# Interface chemistry of a minibinder against EthD

The target was the ethyl tert-butyl ether degradation protein EthD from Hyphomicrobiales, possibly a single domain of it: MIKSIALLTRKDGMTREEFLRHWVDDHAPMALSVPGLRRYVLSLIVDEPSRADIPDQQVQADGIAELWYDDKASMQQALESPEMKALRAHGAIFIGRIKMFITEEKVIIAGGQAA

The starting design was a 94-residue minibinder: GEEFDEEEFDEEIYEGLSEEELKEYLSEEYTDKVFDRIVDRTINLFPNPEEFAEKRTRILYKALYIVFKQLDEDEKKELVERFKERAKKKYEER

In silico complex, binder last:
């Protein structure tokens, strides 16, 4: 299982409300057509706490996108699809900066019922 | 429901599908796969068939914005009707 994580920063001069309309209302539904995408989650940032013992990292993010694929081959096929090309092109309308990470998950606690 | 407004996107950033890509999208085999993908991803959010029926055209327009942007009105209507028939079958198979 491959997970792509993207930190998104809105364009200069755009309000957060404008960014969320573009991202949540317009952009995210376009992902419904993308082949090979196993899970797609928009993480809306609700708080940015600090630790007194560790300096903050200098990151400005307005949202975090998380995309899951079966493997690297599936991810590459999705990235080459017309649907993903359209999604990325749309993203460029409202995303001013982006940082992407391609990760493999090591599951320590499996999801399920709370203990 | 509310119709998707194609003019909301900045056309200077987005070039659309090539003629070959659009032709592939309009083939019955390819569009049926895409329709099933869209329905499977949304069917659990709208377990009531009437609620889905009210929203499915907007869902389709948003999911396939790139295709709809390049179709004339008769082609758009035909694509929407094909999706409605495919979605009905998927709900009946539940």
């Amino acid at each position: 299982m491959i997970k792509s994580i993207a930190l998104l920063t809105r364009k200069d001069g755009m309000t957060r409300e404008e960014f969320l309309r573009h991202w949540v209302d317009d952009h995210a539904p376009m992902a419904l057509s993308v082949p090979g995408l196993r899970r797609y989650v928009l993480s809306l940032i609700v708080d940015e706490p600090s630790r007194a013992d560790i300096p903050d990292q200098q990151v400005q993010a307005d949202g975090i996108a998380e995309l899951w694929y079966d493997d690297k081959a599936s991810m590459q096929q999705a990235l080459e699809s017309p649907e993903m090309k359209a999604l990325r092109a749309h993203g460029a309308i409202f995303i001013g900066r982006i940082k992407m990470f391609i990760t493999e998950e090591k599951v320590i606690i499996a999801g399920g019922q709370a203990a | 429901g509310e119709e998707f407004d194609e003019e909301e996107f900045d056309e200077e950033i987005y070039e659309g599908l090539s003629e070959e890509e659009l032709k592939e999208y309009l083939s019955e085999e390819y569009t049926d796969k895409v329709f099933d993908r869209i329905v499977d991803r949304t069917i659990n959010l709208f377990p009531n068939p009437e609620e889905f029926a009210e929203k499915r055209t907007r869902i389709l327009y948003k999911a396939l914005y790139i295709v709809f942007k390049q179709l004339d009105e008769d082609e758009k209507k035909e694509l929407v009707e094909r999706f409605k028939e495919r979605a009905k079958k998927k709900y009946e198979e539940r």

The site comprised a helical stretch of the target from Asp25 to Ser33, the following loop through Leu37, and a second helical stretch from Pro82 to Ile93. All structures were modelled and all binding effects computed from them, not measured. Each trial edited the running best and was compared with it; only improvements were carried forward.

## Helix 2 of the binder

Trial 1 made the edit Y30F, removing the hydroxyl through which binder Tyr30 hydrogen-bonded to target Glu83. In our computational screen, it was predicted to weaken binding. Phe30 rested against target Pro82 and Glu83, but the binder shifted, and its Tyr25 also lost a hydrogen bond to Glu83. The carboxylate probably needed a polar partner here.

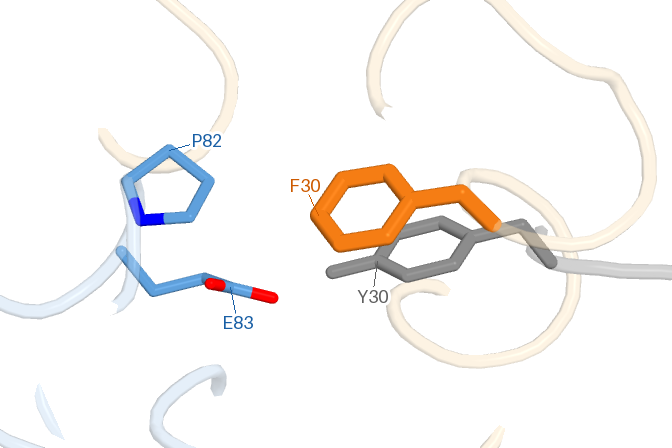
Y30F beside target Pro82 and Glu83, with the old side chain gray, the new one orange and target residues blue. Dashes in these pictures mark polar contacts in a single prediction; the text goes by what most predictions agree on, which may be fewer bonds.

Trial 2, R37Y, replaced a binder arginine that hydrogen-bonded to the backbone of target Ser33 and lay against Ser33 and Pro35. When introduced, the edit severely impaired predicted binding. The complex could not be modelled reliably; a rigid ring may have been unable to reproduce arginine's flexible reach.

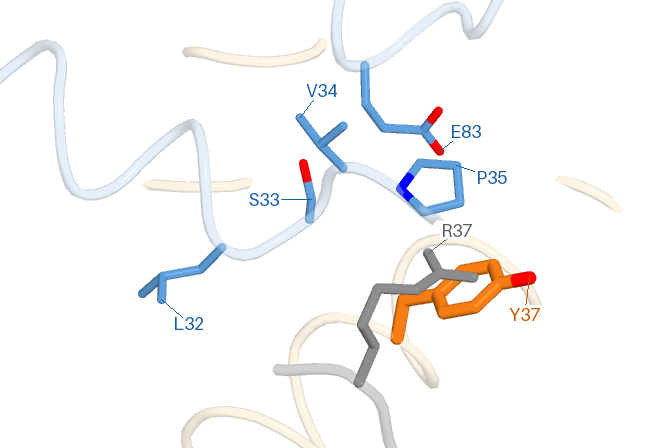
R37Y with target Leu32 to Pro35 and Glu83.

Trial 3, R37H, put a smaller ring at the same contact with target Ser33 and Pro35. The effect was a steep fall in computed affinity. Again no dependable binding geometry emerged. Histidine can donate hydrogen bonds, but was perhaps too short to reach the target backbone.

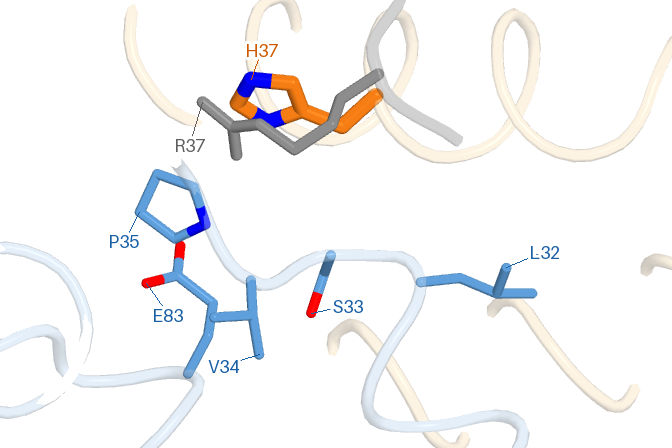
R37H with target Leu32 to Pro35 and Glu83.

## The binder's N-terminal loop and helical contacts

Trial 4 combined D10S/I66F. Binder Asp10, in the loop, had touched target Ile93, and Ile66, in helix 3, had touched target Ala86. The pair was predicted to leave binding essentially unchanged. In a shifted pose, Ser10 formed a backbone-to-backbone hydrogen bond with target Ala89, while Phe66 met target Lys85, Ala86 and Ala89. Hydrogen bonds lost elsewhere, to target Glu83 and Asp25, may have offset these gains.

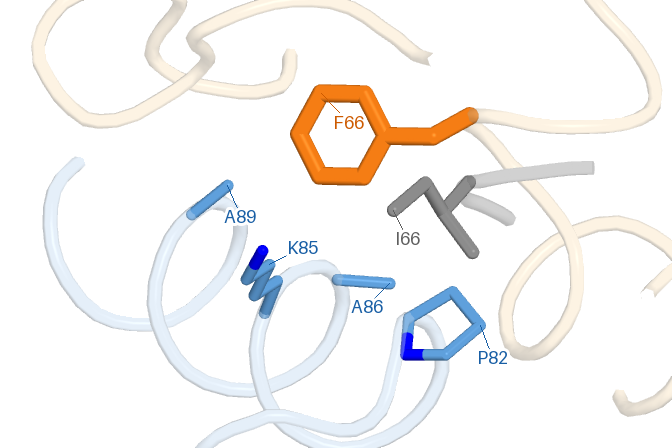
I66F with target Pro82, Lys85, Ala86 and Ala89, the old binder laid onto the new pose.

Trial 5, D10V, made the binder residue beside target Ile93 hydrophobic. In this binder, it greatly impaired modelled binding. Val10 held no steady contact with the target, and the pose moved. Aspartate often stabilizes turns, so a branched, nonpolar replacement may have distorted the loop.

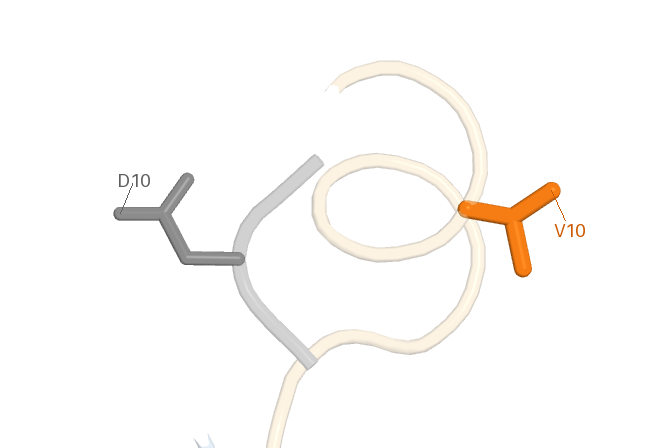
D10V, with the old binder laid onto the new pose.

Trial 6, D10L, offered a longer nonpolar side chain in place of that contact with target Ile93. Predicted affinity dropped sharply. Leu10 did not engage the target, and binder Tyr25 and Lys62 lost their hydrogen bonds to it. Since leucine branches farther from the backbone than valine, lost polarity seemed the likelier common cause.

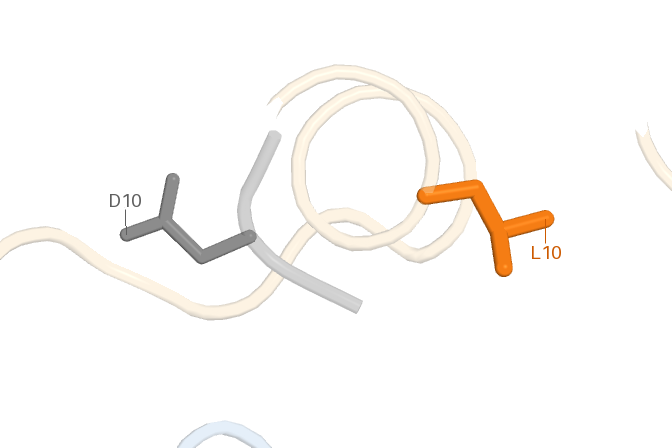
D10L, with the old binder superimposed on the new pose.

Trial 7, F9T, removed a binder ring that lay against target Met30 and His90. The screen predicted little change in binding. Thr9 only grazed target Ile93, suggesting that the aromatic contacts had contributed little overall.

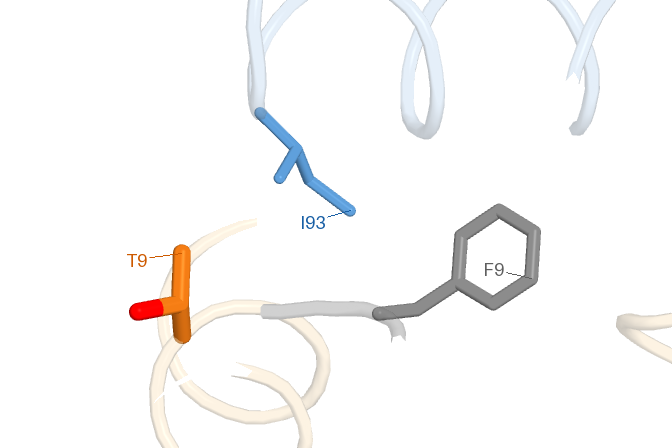
F9T near target Ile93, the old binder laid onto the new pose.

Trial 8, R37Y/A63L, altered binder residues that both hydrogen-bonded to target Ser33, Ala63 through its own backbone. Introduced together, the edits badly impaired computed binding. No reliable pose was found. R37Y alone had done likewise, so leucine offered no rescue, and its own effect remained unknown.

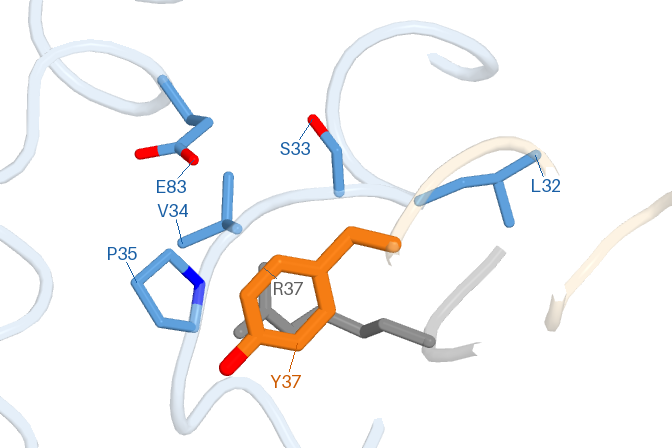
R37Y in trial 8, with target Leu32 to Pro35 and Glu83.

Trial 9, D10I, returned to the binder aspartate touching target Ile93. The result was much lower predicted affinity. Ile10 made no lasting target contact, and the binder shifted. Valine, leucine and isoleucine thus agreed, consistent with a loop that preferred a small polar residue.

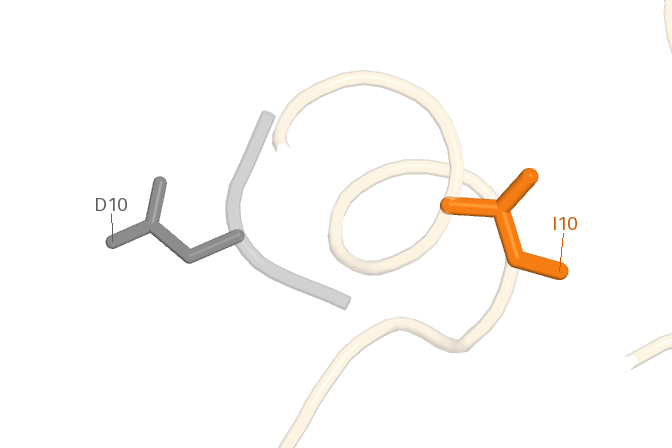
D10I, with the old binder laid onto the new pose.

## Helix 3 of the binder

Trial 10, F9W/A63Q, enlarged binder Phe9, which touched target Met30 and His90, and binder Ala63, whose backbone bonded to target Ser33. The pair was predicted to weaken binding. Trp9 added contact with target Ala86 and Gln63 hydrogen-bonded to the backbone of target Pro29, but position 63's original bond disappeared, as did those from binder Tyr25 and Lys62. Extra bulk at either position may have been responsible.

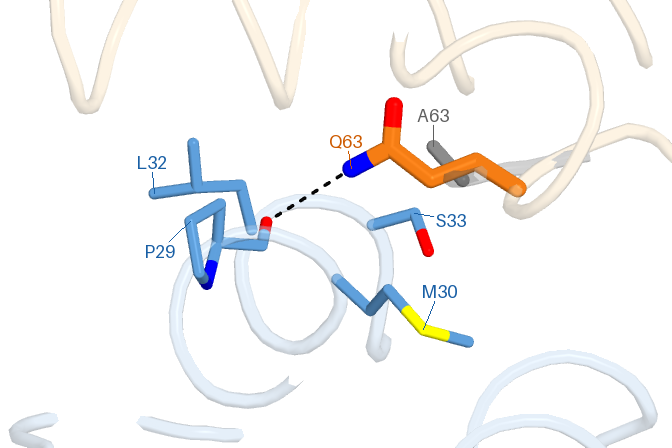
A63Q with target Pro29, Met30, Leu32 and Ser33, the old binder laid onto the new pose.

Trial 11, A63V, changed only the binder alanine bonded to target Ser33. On its own, this edit impaired modelled binding. Val63 touched target Met30, Ser33 and Glu83 but lacked the backbone hydrogen bond, and binder Lys62 lost its hold on target Asp25 and Pro29. Alanine probably allowed helix 3 a closer approach.

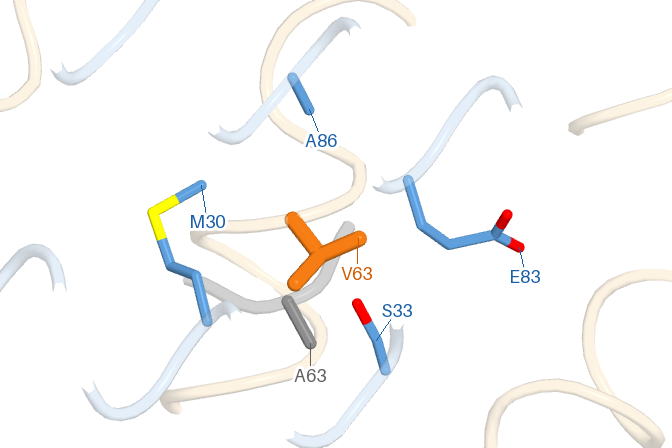
A63V with target Met30, Ser33, Glu83 and Ala86, the old binder laid onto the new pose.

Trial 12, A53E, placed a negative charge at a helix 3 position with no steady target contact. It raised predicted affinity, and the variant became the running best. Glu53 made no steady contact either, so the contacts did not explain the gain.

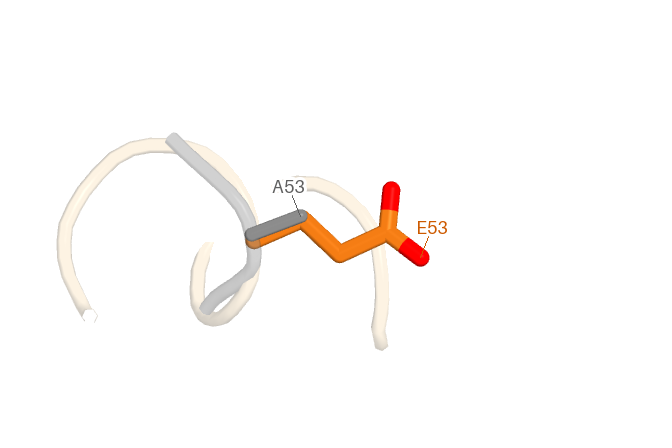
Close-up of the binder edit A53E.

Trial 13 added E7K/I66F. Binder Glu7 had no lasting target contact, whereas Ile66 touched target Ala86. In the screen, the pair was predicted to strengthen binding, and both edits joined A53E in the running best. Phe66 spread across target Pro82, Glu83 and Ala86, and binder Val34 gained contact with target Ser33, although binder Tyr25 stopped packing against target Glu83. Lys7 did not engage the target. Broader packing by the ring was a plausible cause, but so was the charge reversal, and neither edit was tested alone.

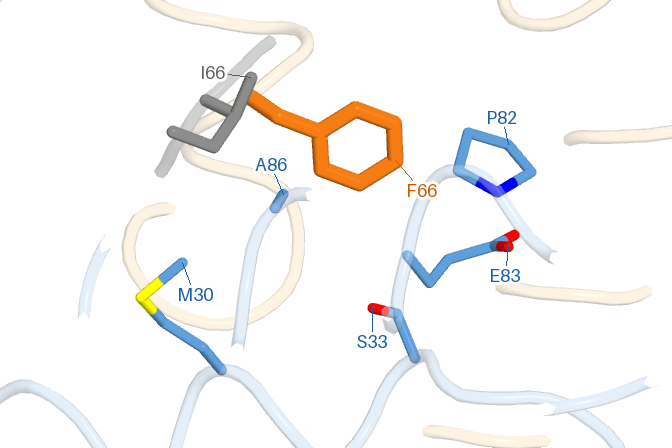
I66F with target Met30, Ser33, Pro82, Glu83 and Ala86.

## The target loop and the Pro82 patch

Trial 14, R37V, shortened the binder side chain that reached target Ser33 and Pro35. When introduced into the running best, it impaired predicted binding. Val37 merely brushed target Leu32. Like the rings tried earlier, it apparently lacked arginine's combination of reach, charge and hydrogen bonding.

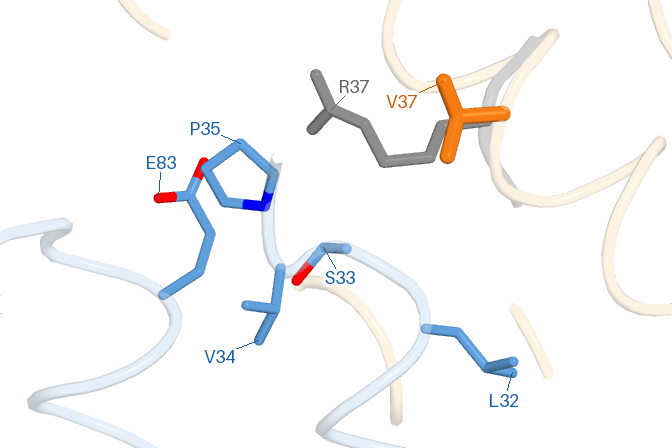
R37V with target Leu32 to Pro35 and Glu83.

Trial 15, F66K, exchanged the binder ring covering target Pro82, Glu83 and Ala86 for a flexible cation. Computed affinity fell steeply. Lys66 retained only Ala86 and formed no salt bridge with Glu83, while binder Phe9 and Val34 lost contact with target His90 and Ser33, respectively. This position seemed to need nonpolar coverage more than complementary charge.

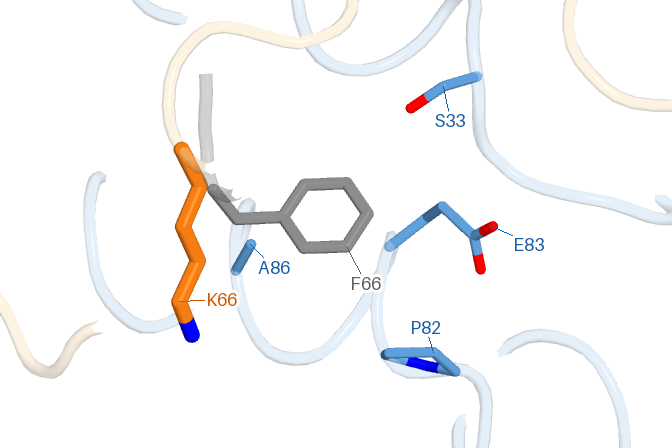
F66K with target Ser33, Pro82, Glu83 and Ala86.

Trial 16, R37Q/R41F, replaced binder Arg37, at target Ser33 and Pro35, together with binder Arg41. The latter lay against target Leu32 and hydrogen-bonded to the backbones of Ala31, Leu32, Val34 and Leu37. The pair was predicted to weaken binding greatly, and no trustworthy pose remained. Arginine suits the exposed carbonyls at a helix end, to which phenylalanine cannot donate hydrogen bonds. That loss may have mattered, but could not be separated from R37Q.

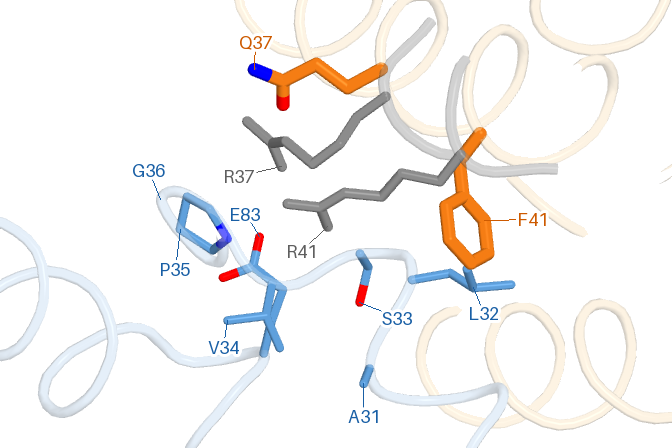
R37Q/R41F with target Ala31 to Gly36 and Glu83, the variant laid onto the earlier design's pose.

Trial 17, Y25N, removed a ring in binder helix 1 that rested on target Pro82. It had no appreciable effect on modelled binding and was not retained. Asn25 scarcely reached Pro82, while binder Phe4 and Glu8 gained contacts with target Asp26 and Ile93, respectively, perhaps compensating.

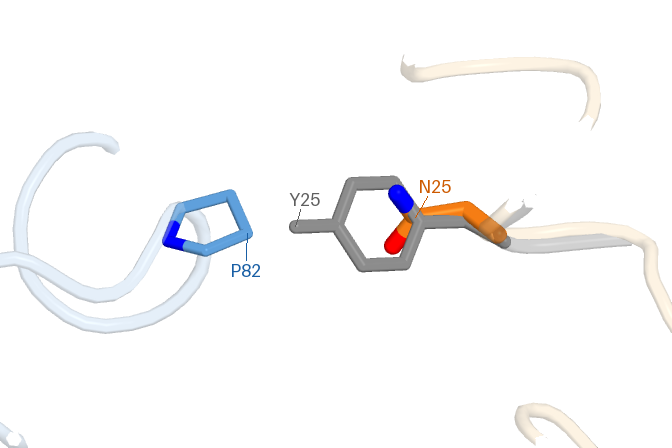
Y25N beside target Pro82.

## The interface as a whole

The overall best design carried E7K/A53E/I66F: GEEFDEKEFDEEIYEGLSEEELKEYLSEEYTDKVFDRIVDRTINLFPNPEEFEEKRTRILYKALYFVFKQLDEDEKKELVERFKERAKKKYEER

It was predicted to bind far better than the starting design, and its interface was modelled with confidence.

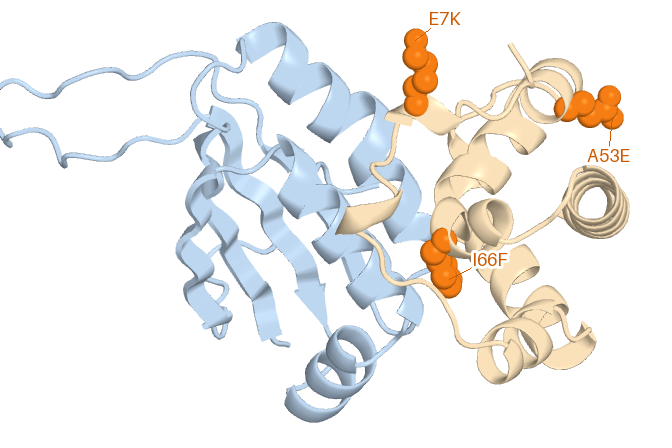
The whole final complex, with the target pale blue, the binder pale orange and the side chains changed by E7K/A53E/I66F as orange spheres.

The predictions favored binder arginines at positions 37 and 41, hydrogen-bonding to the target backbone where its helix turns into a loop, although only Arg37 was tested alone. They also favored binder Tyr30 as a partner for target Glu83, a small Ala63 beside target Ser33, and a nonpolar residue at 66, phenylalanine in the best design, over target Pro82 and Ala86. Binder Ile38 and Thr42 against target Leu32, Ile13 and Tyr14 against target Ala89, and Lys62, salt-bridged to target Asp26 in the final model, also lined the interface but were never varied. Glu53 and Lys7 accompanied the gains without steady target contacts, while Phe9 and Tyr25 each tolerated a smaller polar replacement.

The predictions argued against aliphatic replacements for binder Asp10, removal of the Tyr30 hydroxyl, rings or valine at 37, added bulk at 63, and lysine at 66.